Side-chain replacements in a minibinder against a DUF5619 protein

The starting design is a helical, 92-residue minibinder that lays its second helix across the DUF5619 domain-containing protein of Desulfomonile tiedjei.

Starting design: QGPEDALAELALFSEDEINYIAAEMIIFQLEQPEWLGQYSEASIEDIVDEAVDFVKSNGQPFDITAVERFLRQEGLSDSHVQAVVNRLRAAQ

Target: MADPRRITREMLHRPIDVHVNGVSLNLKNAKVIADEKALEFSSNPILLAWFEKKTGRHSPNIVYGAQEKPSWLVYAQFRGGSISVNINNEEYVFIYRSGEHTPYQLP

A model of the two together, with the target as the first chain:
């Protein structure tokens, strides 16, 4: 069984819902769909994180303490992940930021 | 699944995507002291050590030269870039 801590739509920042019908999704074809969708929101989308529900796999593969949100999601949101592509109700999630500017804030 | 599946999954992502994620993870850790309470009394060396440990915990290989380039593009100071790169190379 994959990680019992599942992500929910409410955890995502302004998710862009994409519904794919008639195609069996895998990470490869889901990424193609997400990249194309992200280009509608930025001319230079920079991938920060992704999640695959059926396996529980995600990148980056990090864990910070016990939290209600997964650590990879907190990371992506903190790094400016404003483009959240949500495919088939969290079957796949890809989070991008726009590459037009980069807010380095410390030190 | 086995090693073949892991290699096939790595081929789904470009080298730039892999190395950029590594750079972003480093920047995230450098910027997280207020969020995690780790930096209130930490030295720069301790902060860099934790950032390097953080990116290595991801387990995905990356190219240090490419990461250095992305860190500079993201606007990290030359001193922070050098400290991170020195620690990354020392950890190889």
């Amino acid at each position: 069984m994959a990680d019992p801590r599942r992500i929910t739509r409410e955890m995502l920042h302004r998710p862009i819902d994409v519904h794919v019908n008639g195609v069996s999704l895998n990470l490869k074809n889901a990424k193609v769909i997400a990249d194309e969708k992200a280009l509608e929101f930025s001319s230079n989308p920079i991938l920060l994180a992704w999640f695959e529900k059926k396996t529980g796999r995600h990148s980056p593969n990090i864990v910070y303490g016990a939290q209600e949100k997964p650590s990879w999601l907190v990371y992506a949101q903190f790094r400016g992940g404003s483009i959240s592509v949500n495919i088939n109700n969290e079957e796949y999630v890809f989070i991008y930021r726009s590459g037009e500017h980069t807010p380095y804030q410390l030190p | 699944q086995g090693p073949e599946d892991a290699l096939a999954e790595l081929a789904l992502f470009s080298e730039d995507e892999i190395n950029y994620i590594a750079a972003e993870m480093i920047i995230f850790q450098l910027e997280q002291p207020e969020w995690l309470g780790q930096y209130s009394e930490a030295s720069i060396e301790d902060i860099v050590d934790e950032a390097v440990d953080f990116v290595k915990s991801n387990g995905q290989p990356f190219d240090i030269t490419a990461v250095e380039r992305f860190l500079r593009q993201e606007g990290l100071s030359d001193s922070h870039v050098q400290a991170v790169v020195n620690r990354l190379r020392a950890a190889q």

Along that helix, binder Y20, I21, M25 and F28 cover a largely nonpolar surface that includes target I46, L48, P60, Y75 and F78. Binder E24 forms salt bridges with target R79 and R97. At one end, binder L12 and F13 lean on target L27, while from the third helix binder F54 and N58 reach the target loop running from P60 to Y64.

Every structure here is a prediction, and every binding outcome is inferred from those structures without any measurement. Each design is compared with the reference, the best design so far, which is initially the starting design.

If F13L+E17D+E24P were the only difference from the reference, would binding remain the same? No, it is predicted to decrease, and the binder cannot be placed reliably. In the reference, F13 nestles among target L27, K31, L47 and W50, and E17 pairs with target K31. Both side chains shrink, while proline removes the charge of E24 and may distort the second helix. Any of these could contribute.

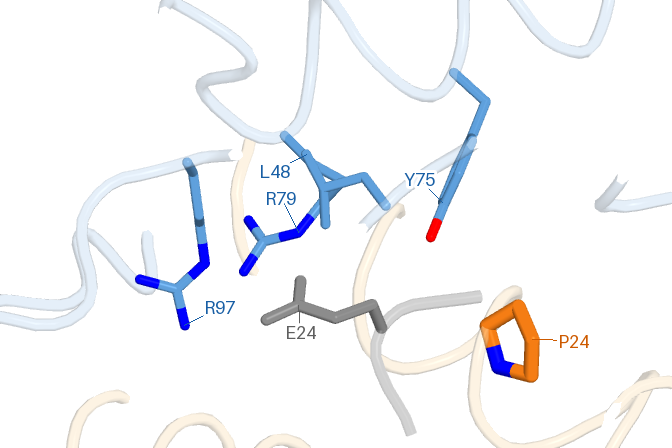
E24P overlaid on the earlier pose, with the old side chain gray, the new one orange, and target L48, Y75, R79 and R97 blue. Only one of the repeated predictions is pictured each time, with dashes for its possible hydrogen bonds; the text follows the consensus of the predictions, so the two can differ.

Does the L36P variant bind the target more tightly than the reference does? No, less tightly in the prediction, with no dependable pose. L36 only grazes target Y64, so there is little direct contact to lose. More likely proline, which lacks a backbone hydrogen-bond donor, disturbs this end of the second helix.

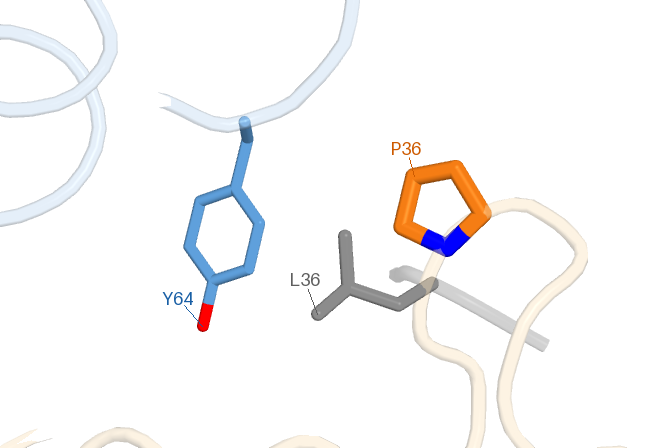
L36P overlaid on the earlier pose, beside target Y64.

Does L12Y+E34W+F54Y confer improved recognition of the target? No, predicted recognition worsens. Originally L12 rests on target L27 and K28, F54 rests on target I62 and Y64, and E34 hardly reaches the target. All three side chains grow and may crowd the interface, but the new pose is too uncertain to show a cause.

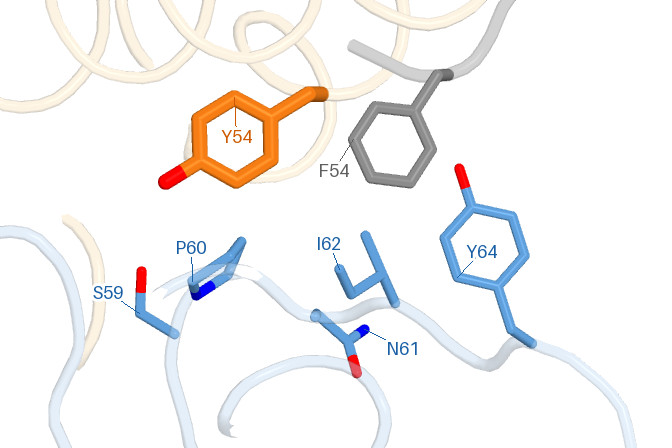
F54Y overlaid on the earlier pose, near target P60, I62 and Y64.

Would M25I+F28S+E31M be a step backward for this binder? Yes, modelled binding worsens greatly, and no clear placement emerges. Serine cannot fill the space F28 occupies among target Y64, Y75, F78 and R79. Methionine cannot keep the salt bridge from E31 to target R79, and branched isoleucine reshapes the side chain facing target P60 and Y75. Their effects cannot be separated.

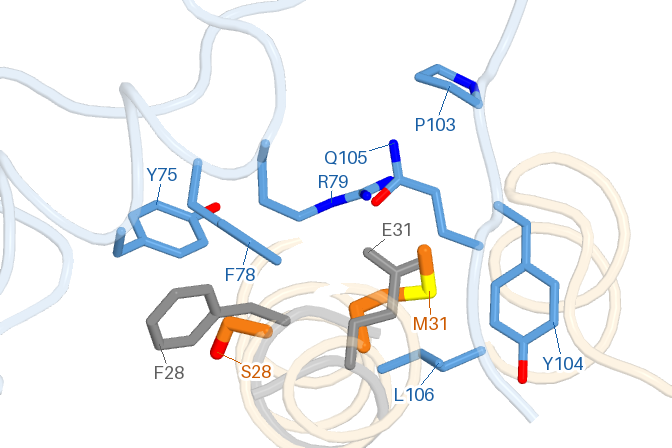
F28S+E31M overlaid on the earlier pose, near target Y75, F78, R79 and Y104.

Does F28R+I44Y+F54W favour binding or disfavour it? It strongly disfavours predicted binding and leaves the pose unresolved. Arginine replaces a well-packed ring with a positive charge beside target R79, a plausible source of repulsion. However, W54 also adds bulk by the target loop, and replacing I44, which has no lasting target contact, could affect the binder's own fold.

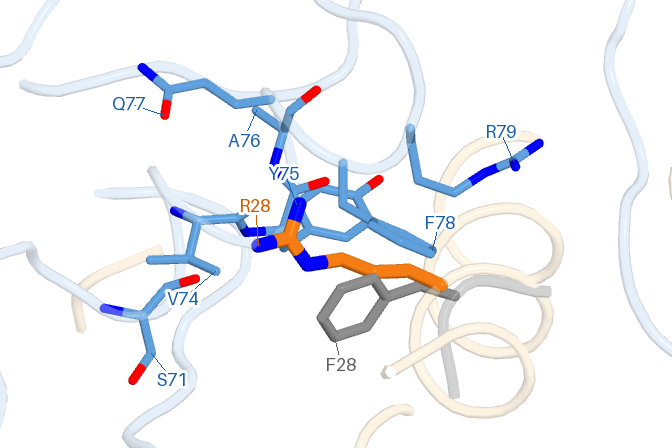
F28R overlaid on the earlier pose, near target Y75, F78 and R79.

True or false: F54E strengthens binding to the target. True, predicted binding improves greatly. Where phenylalanine lies against target I62 and Y64, glutamate hydrogen-bonds to target S59 and the backbone of N61, and rests against S59 and P60. This stretch seems to suit a hydrogen-bond acceptor better than a ring. The binder also shifts: I21 gains target L47 and P60, and F28 gains target I62, although M25 leaves target Y75 and E31 loses its salt bridge. F54E is carried forward in the new reference.

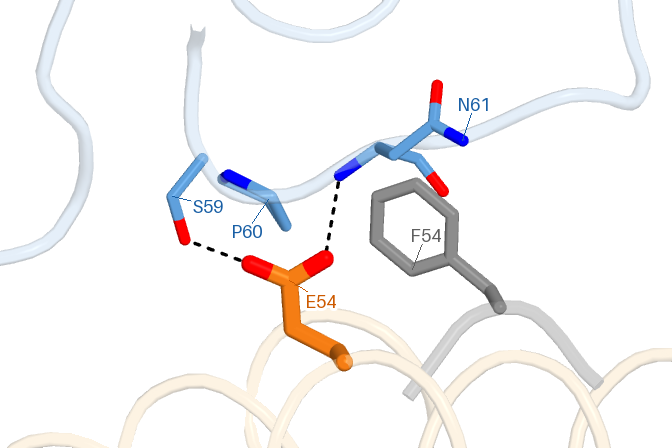
F54E with the old binder overlaid on the new pose, beside target S59, P60 and N61.

If E50V were the only difference from this reference, would binding remain the same? No, it is expected to fall sharply. Binder E50 lies along target I62 and Y64 and hydrogen-bonds to the backbone of V63. Valine, short and nonpolar, keeps no stable contact, and the bond from binder E54 to target N61 also disappears. The two glutamates appear to hold this loop together.

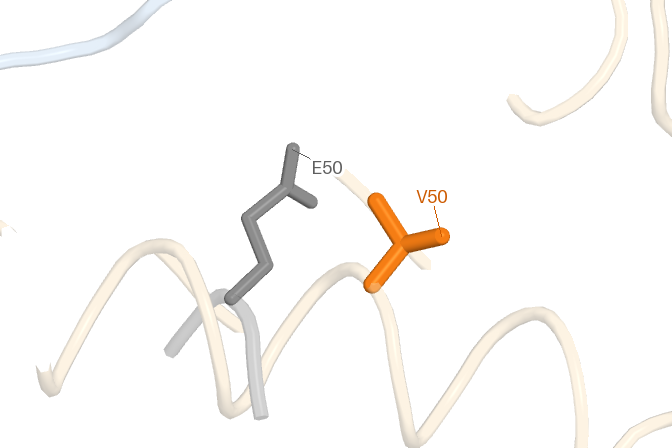
E50V with the old binder overlaid on the new pose, and no target residue near enough to draw.

Does the F13L+A42M+E54K variant bind more tightly than the reference? No, it is predicted to bind far less tightly, and its position is uncertain. Lysine's side chain cannot accept hydrogen bonds from target S59 and N61 as glutamate can. That is one likely cost, alongside losing the F13 ring and enlarging A42 where it meets target Y64.

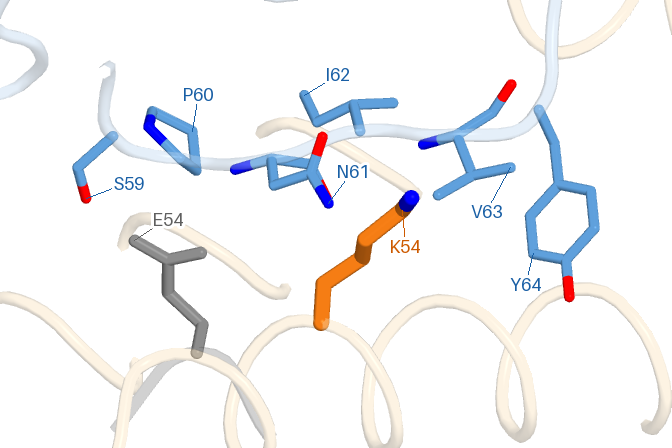
E54K overlaid on the earlier pose, beside target S59 through Y64.

Does F13W improve recognition of the target? No, computed recognition becomes much worse, with no trustworthy pose. Phenylalanine fits between target L27, K31, L47 and W50. Tryptophan is also aromatic but larger, so this single replacement suggests that the pocket has little room to spare.

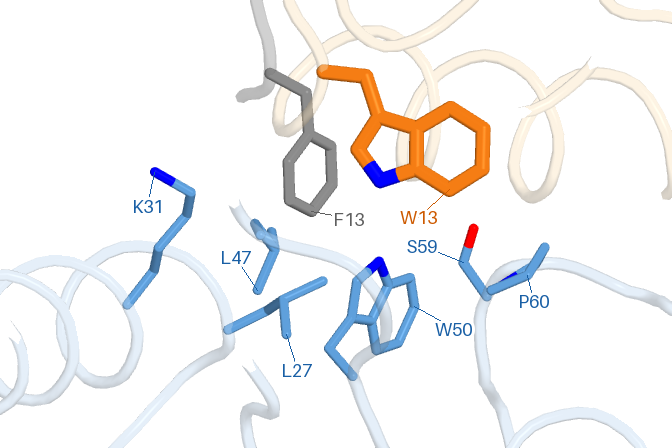
F13W among target L27, K31, L47 and W50.

Would F28Y+W35R+N58Q be a step backward? Yes, a long one for predicted binding. Y28 keeps most of the old ring's neighbours but loses target V74, R35 still touches target F78, and Q58 gains a hydrogen bond to the backbone of target N61. Yet the binder shifts, breaking the bonds from E50 to target V63 and from E54 to target S59. Those losses may outweigh the new contacts.

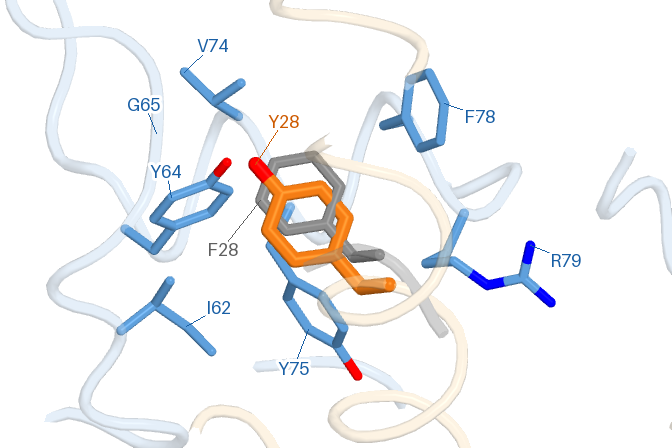
F28Y among target I62, V74, Y75, F78 and R79.

Does E24R+F28I+A42L favour binding or disfavour it? The prediction disfavours it heavily and gives no reliable pose. E24R turns a salt-bridge partner of target R79 into a like charge, F28I removes the ring beside target Y75 and F78, and A42L adds bulk against target Y64. Each is a plausible cause.

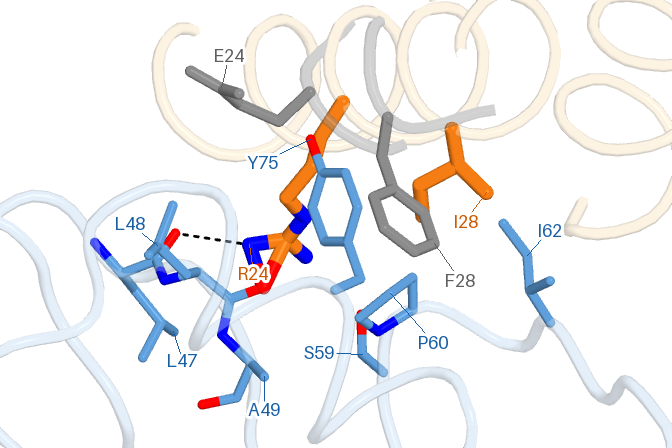
E24R+F28I near target L48, P60, I62 and Y75.

True or false: Y20F+W35R+D53R strengthens binding. False; modelled binding gets weaker. F20 stays against target I46 but, lacking the hydroxyl, loses tyrosine's hydrogen bond to target R97. In a shifted pose, R35 gives up the contact that tryptophan makes with target F78. Position 53 has no persistent target contact before or after, so the other two replacements offer the readier explanations.

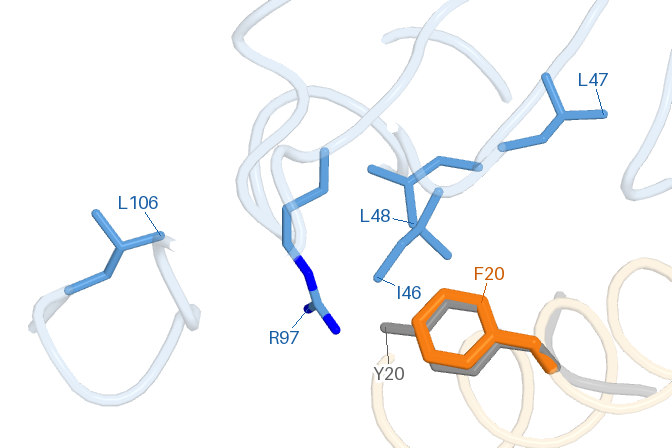
Y20F near target I46, L48 and R97.

If L12I+P33E+N58K were the only difference from the reference, would binding remain the same? No, it is predicted to increase. Where N58 only brushes target W50 and S59, the longer lysine lies against both and hydrogen-bonds to target S59 and the backbone of H58. I12 keeps target L27 and K28 and adds K31, while E33 makes no regular contact. Elsewhere, the backbone of binder A6 bonds to target R57, L10 meets target W50, and F13 reaches target F94. No replacement can be credited alone, and all three join F54E in the new reference.

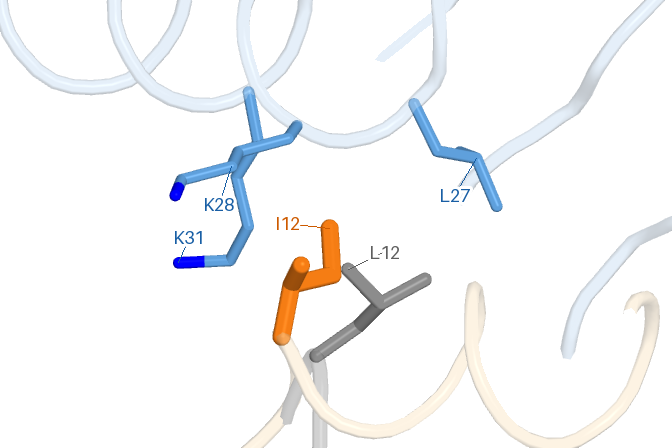
L12I beside target L27, K28 and K31.

Does the I21Q variant bind more tightly than this reference? No, far less tightly by prediction, and it has no well-defined pose. I21 sits on the nonpolar side chains of target L47, L48 and P60. Burying a polar amide there probably costs its hydrogen bonds to water without supplying good substitutes.

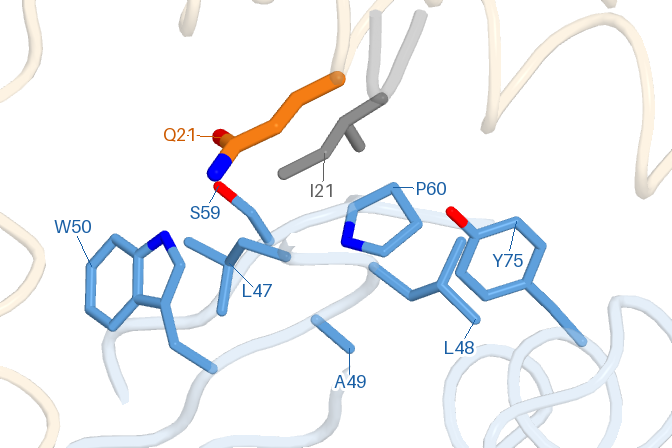
I21Q overlaid on the earlier pose, near target L47, L48 and P60.

Does Q73R confer improved recognition? No, predicted recognition worsens markedly. Q73, on the fourth helix, only skims target P103 and Y104, and arginine finds no stable partner. Farther away, binder A6, L10 and F28 lose contact with target R57, W50 and V74, respectively. The local contacts do not explain so large an effect.

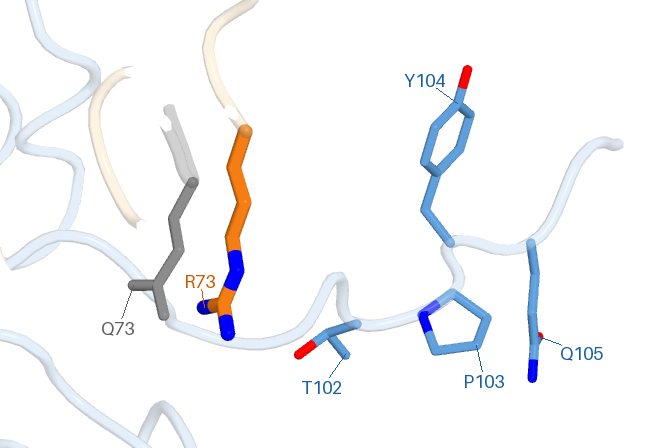
Q73R near target P103 and Y104.

Would K58Q+F70Y+Q73R be a step backward? Yes, computed binding is much worse. Glutamine loses lysine's hydrogen bonds and scarcely reaches target W50 and S59. Y70 exchanges packing against target P103 and Y104 for a hydrogen bond to target R97. Because Q73R is already very costly alone, the other two replacements cannot be judged from this design.

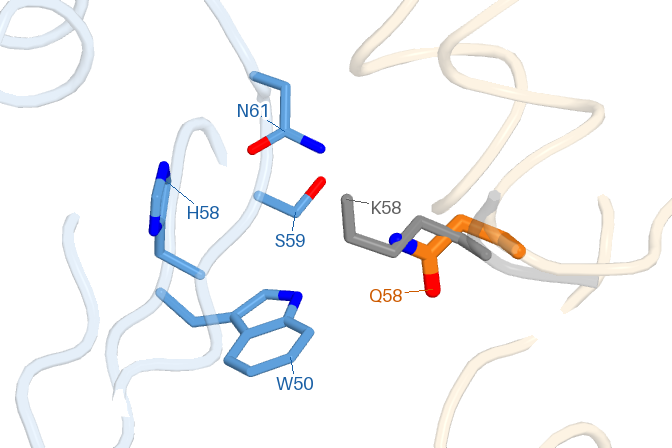
K58Q near target W50, H58, S59 and N61.

Does M25I+F28Y+F70Y favour binding or disfavour it? It disfavours predicted binding by a wide margin. I25 keeps target P60 but loses I62, Y28 loses target I62 and V74, and Y70 again trades its packing for a bond to target R97. These modest chemical changes seem to loosen the nonpolar fit, though their individual shares are unknown.

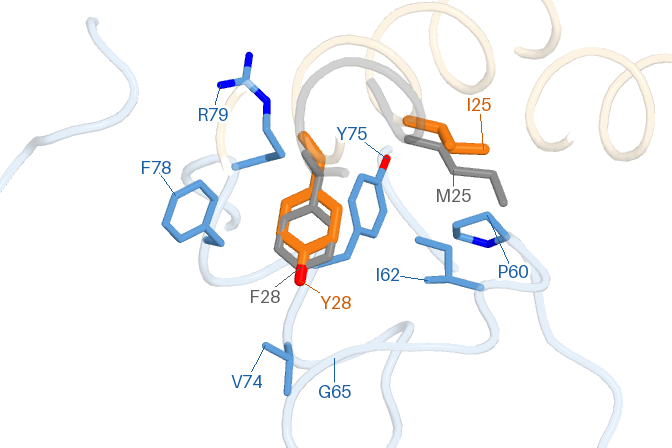
M25I+F28Y near target P60, I62, V74, Y75 and F78.

True or false: L10D strengthens binding. False; it is expected to weaken. Leucine rests on target W50, whereas the short, charged aspartate keeps no contact and presumably suits that ring poorly. Binder A6 also loses target R57, and F13 loses target F94, but these losses occur with distant replacements too and may reflect an easily disturbed edge.

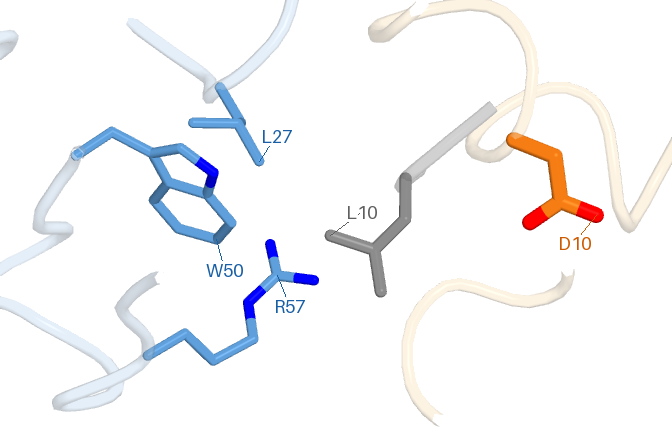
L10D near target L27, W50 and R57.

The best design overall carries L12I+P33E+F54E+N58K. It is predicted to bind far better than the starting design, and its interface is modelled with confidence.

Final design: QGPEDALAELAIFSEDEINYIAAEMIIFQLEQEEWLGQYSEASIEDIVDEAVDEVKSKGQPFDITAVERFLRQEGLSDSHVQAVVNRLRAAQ

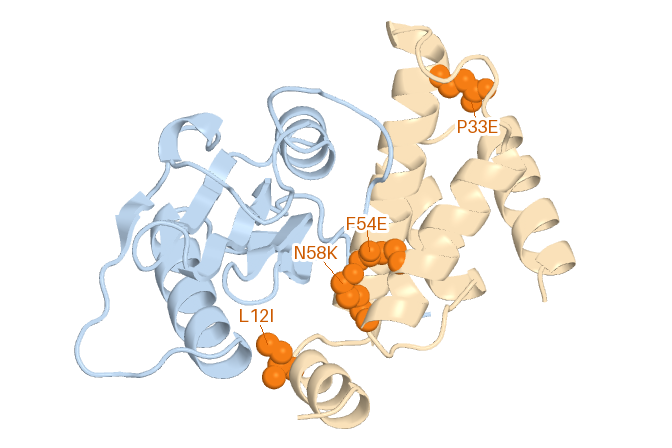
The final complex, with the target pale blue, the binder pale orange and the side chains that differ from the start as orange spheres.

The predictions favour a binder with a closely fitted nonpolar core: I21 on target L47, L48 and P60, F13 in the pocket by target L27 and W50, and L10 against target W50. M25 and F28 extend this surface toward target I62 and F78, while Y20 and acidic E24 engage the target's arginines, though these four are tested only in combinations.

Along target S59 to V63, the predictions favour polar side chains long enough to hydrogen-bond to the backbone. Glutamates at binder positions 50 and 54 have the clearest support, and K58 belongs to a favourable set of replacements. They disfavour proline in the second helix, tryptophan at 13, polar replacements at 10 and 21, valine at 50 and arginine at 73.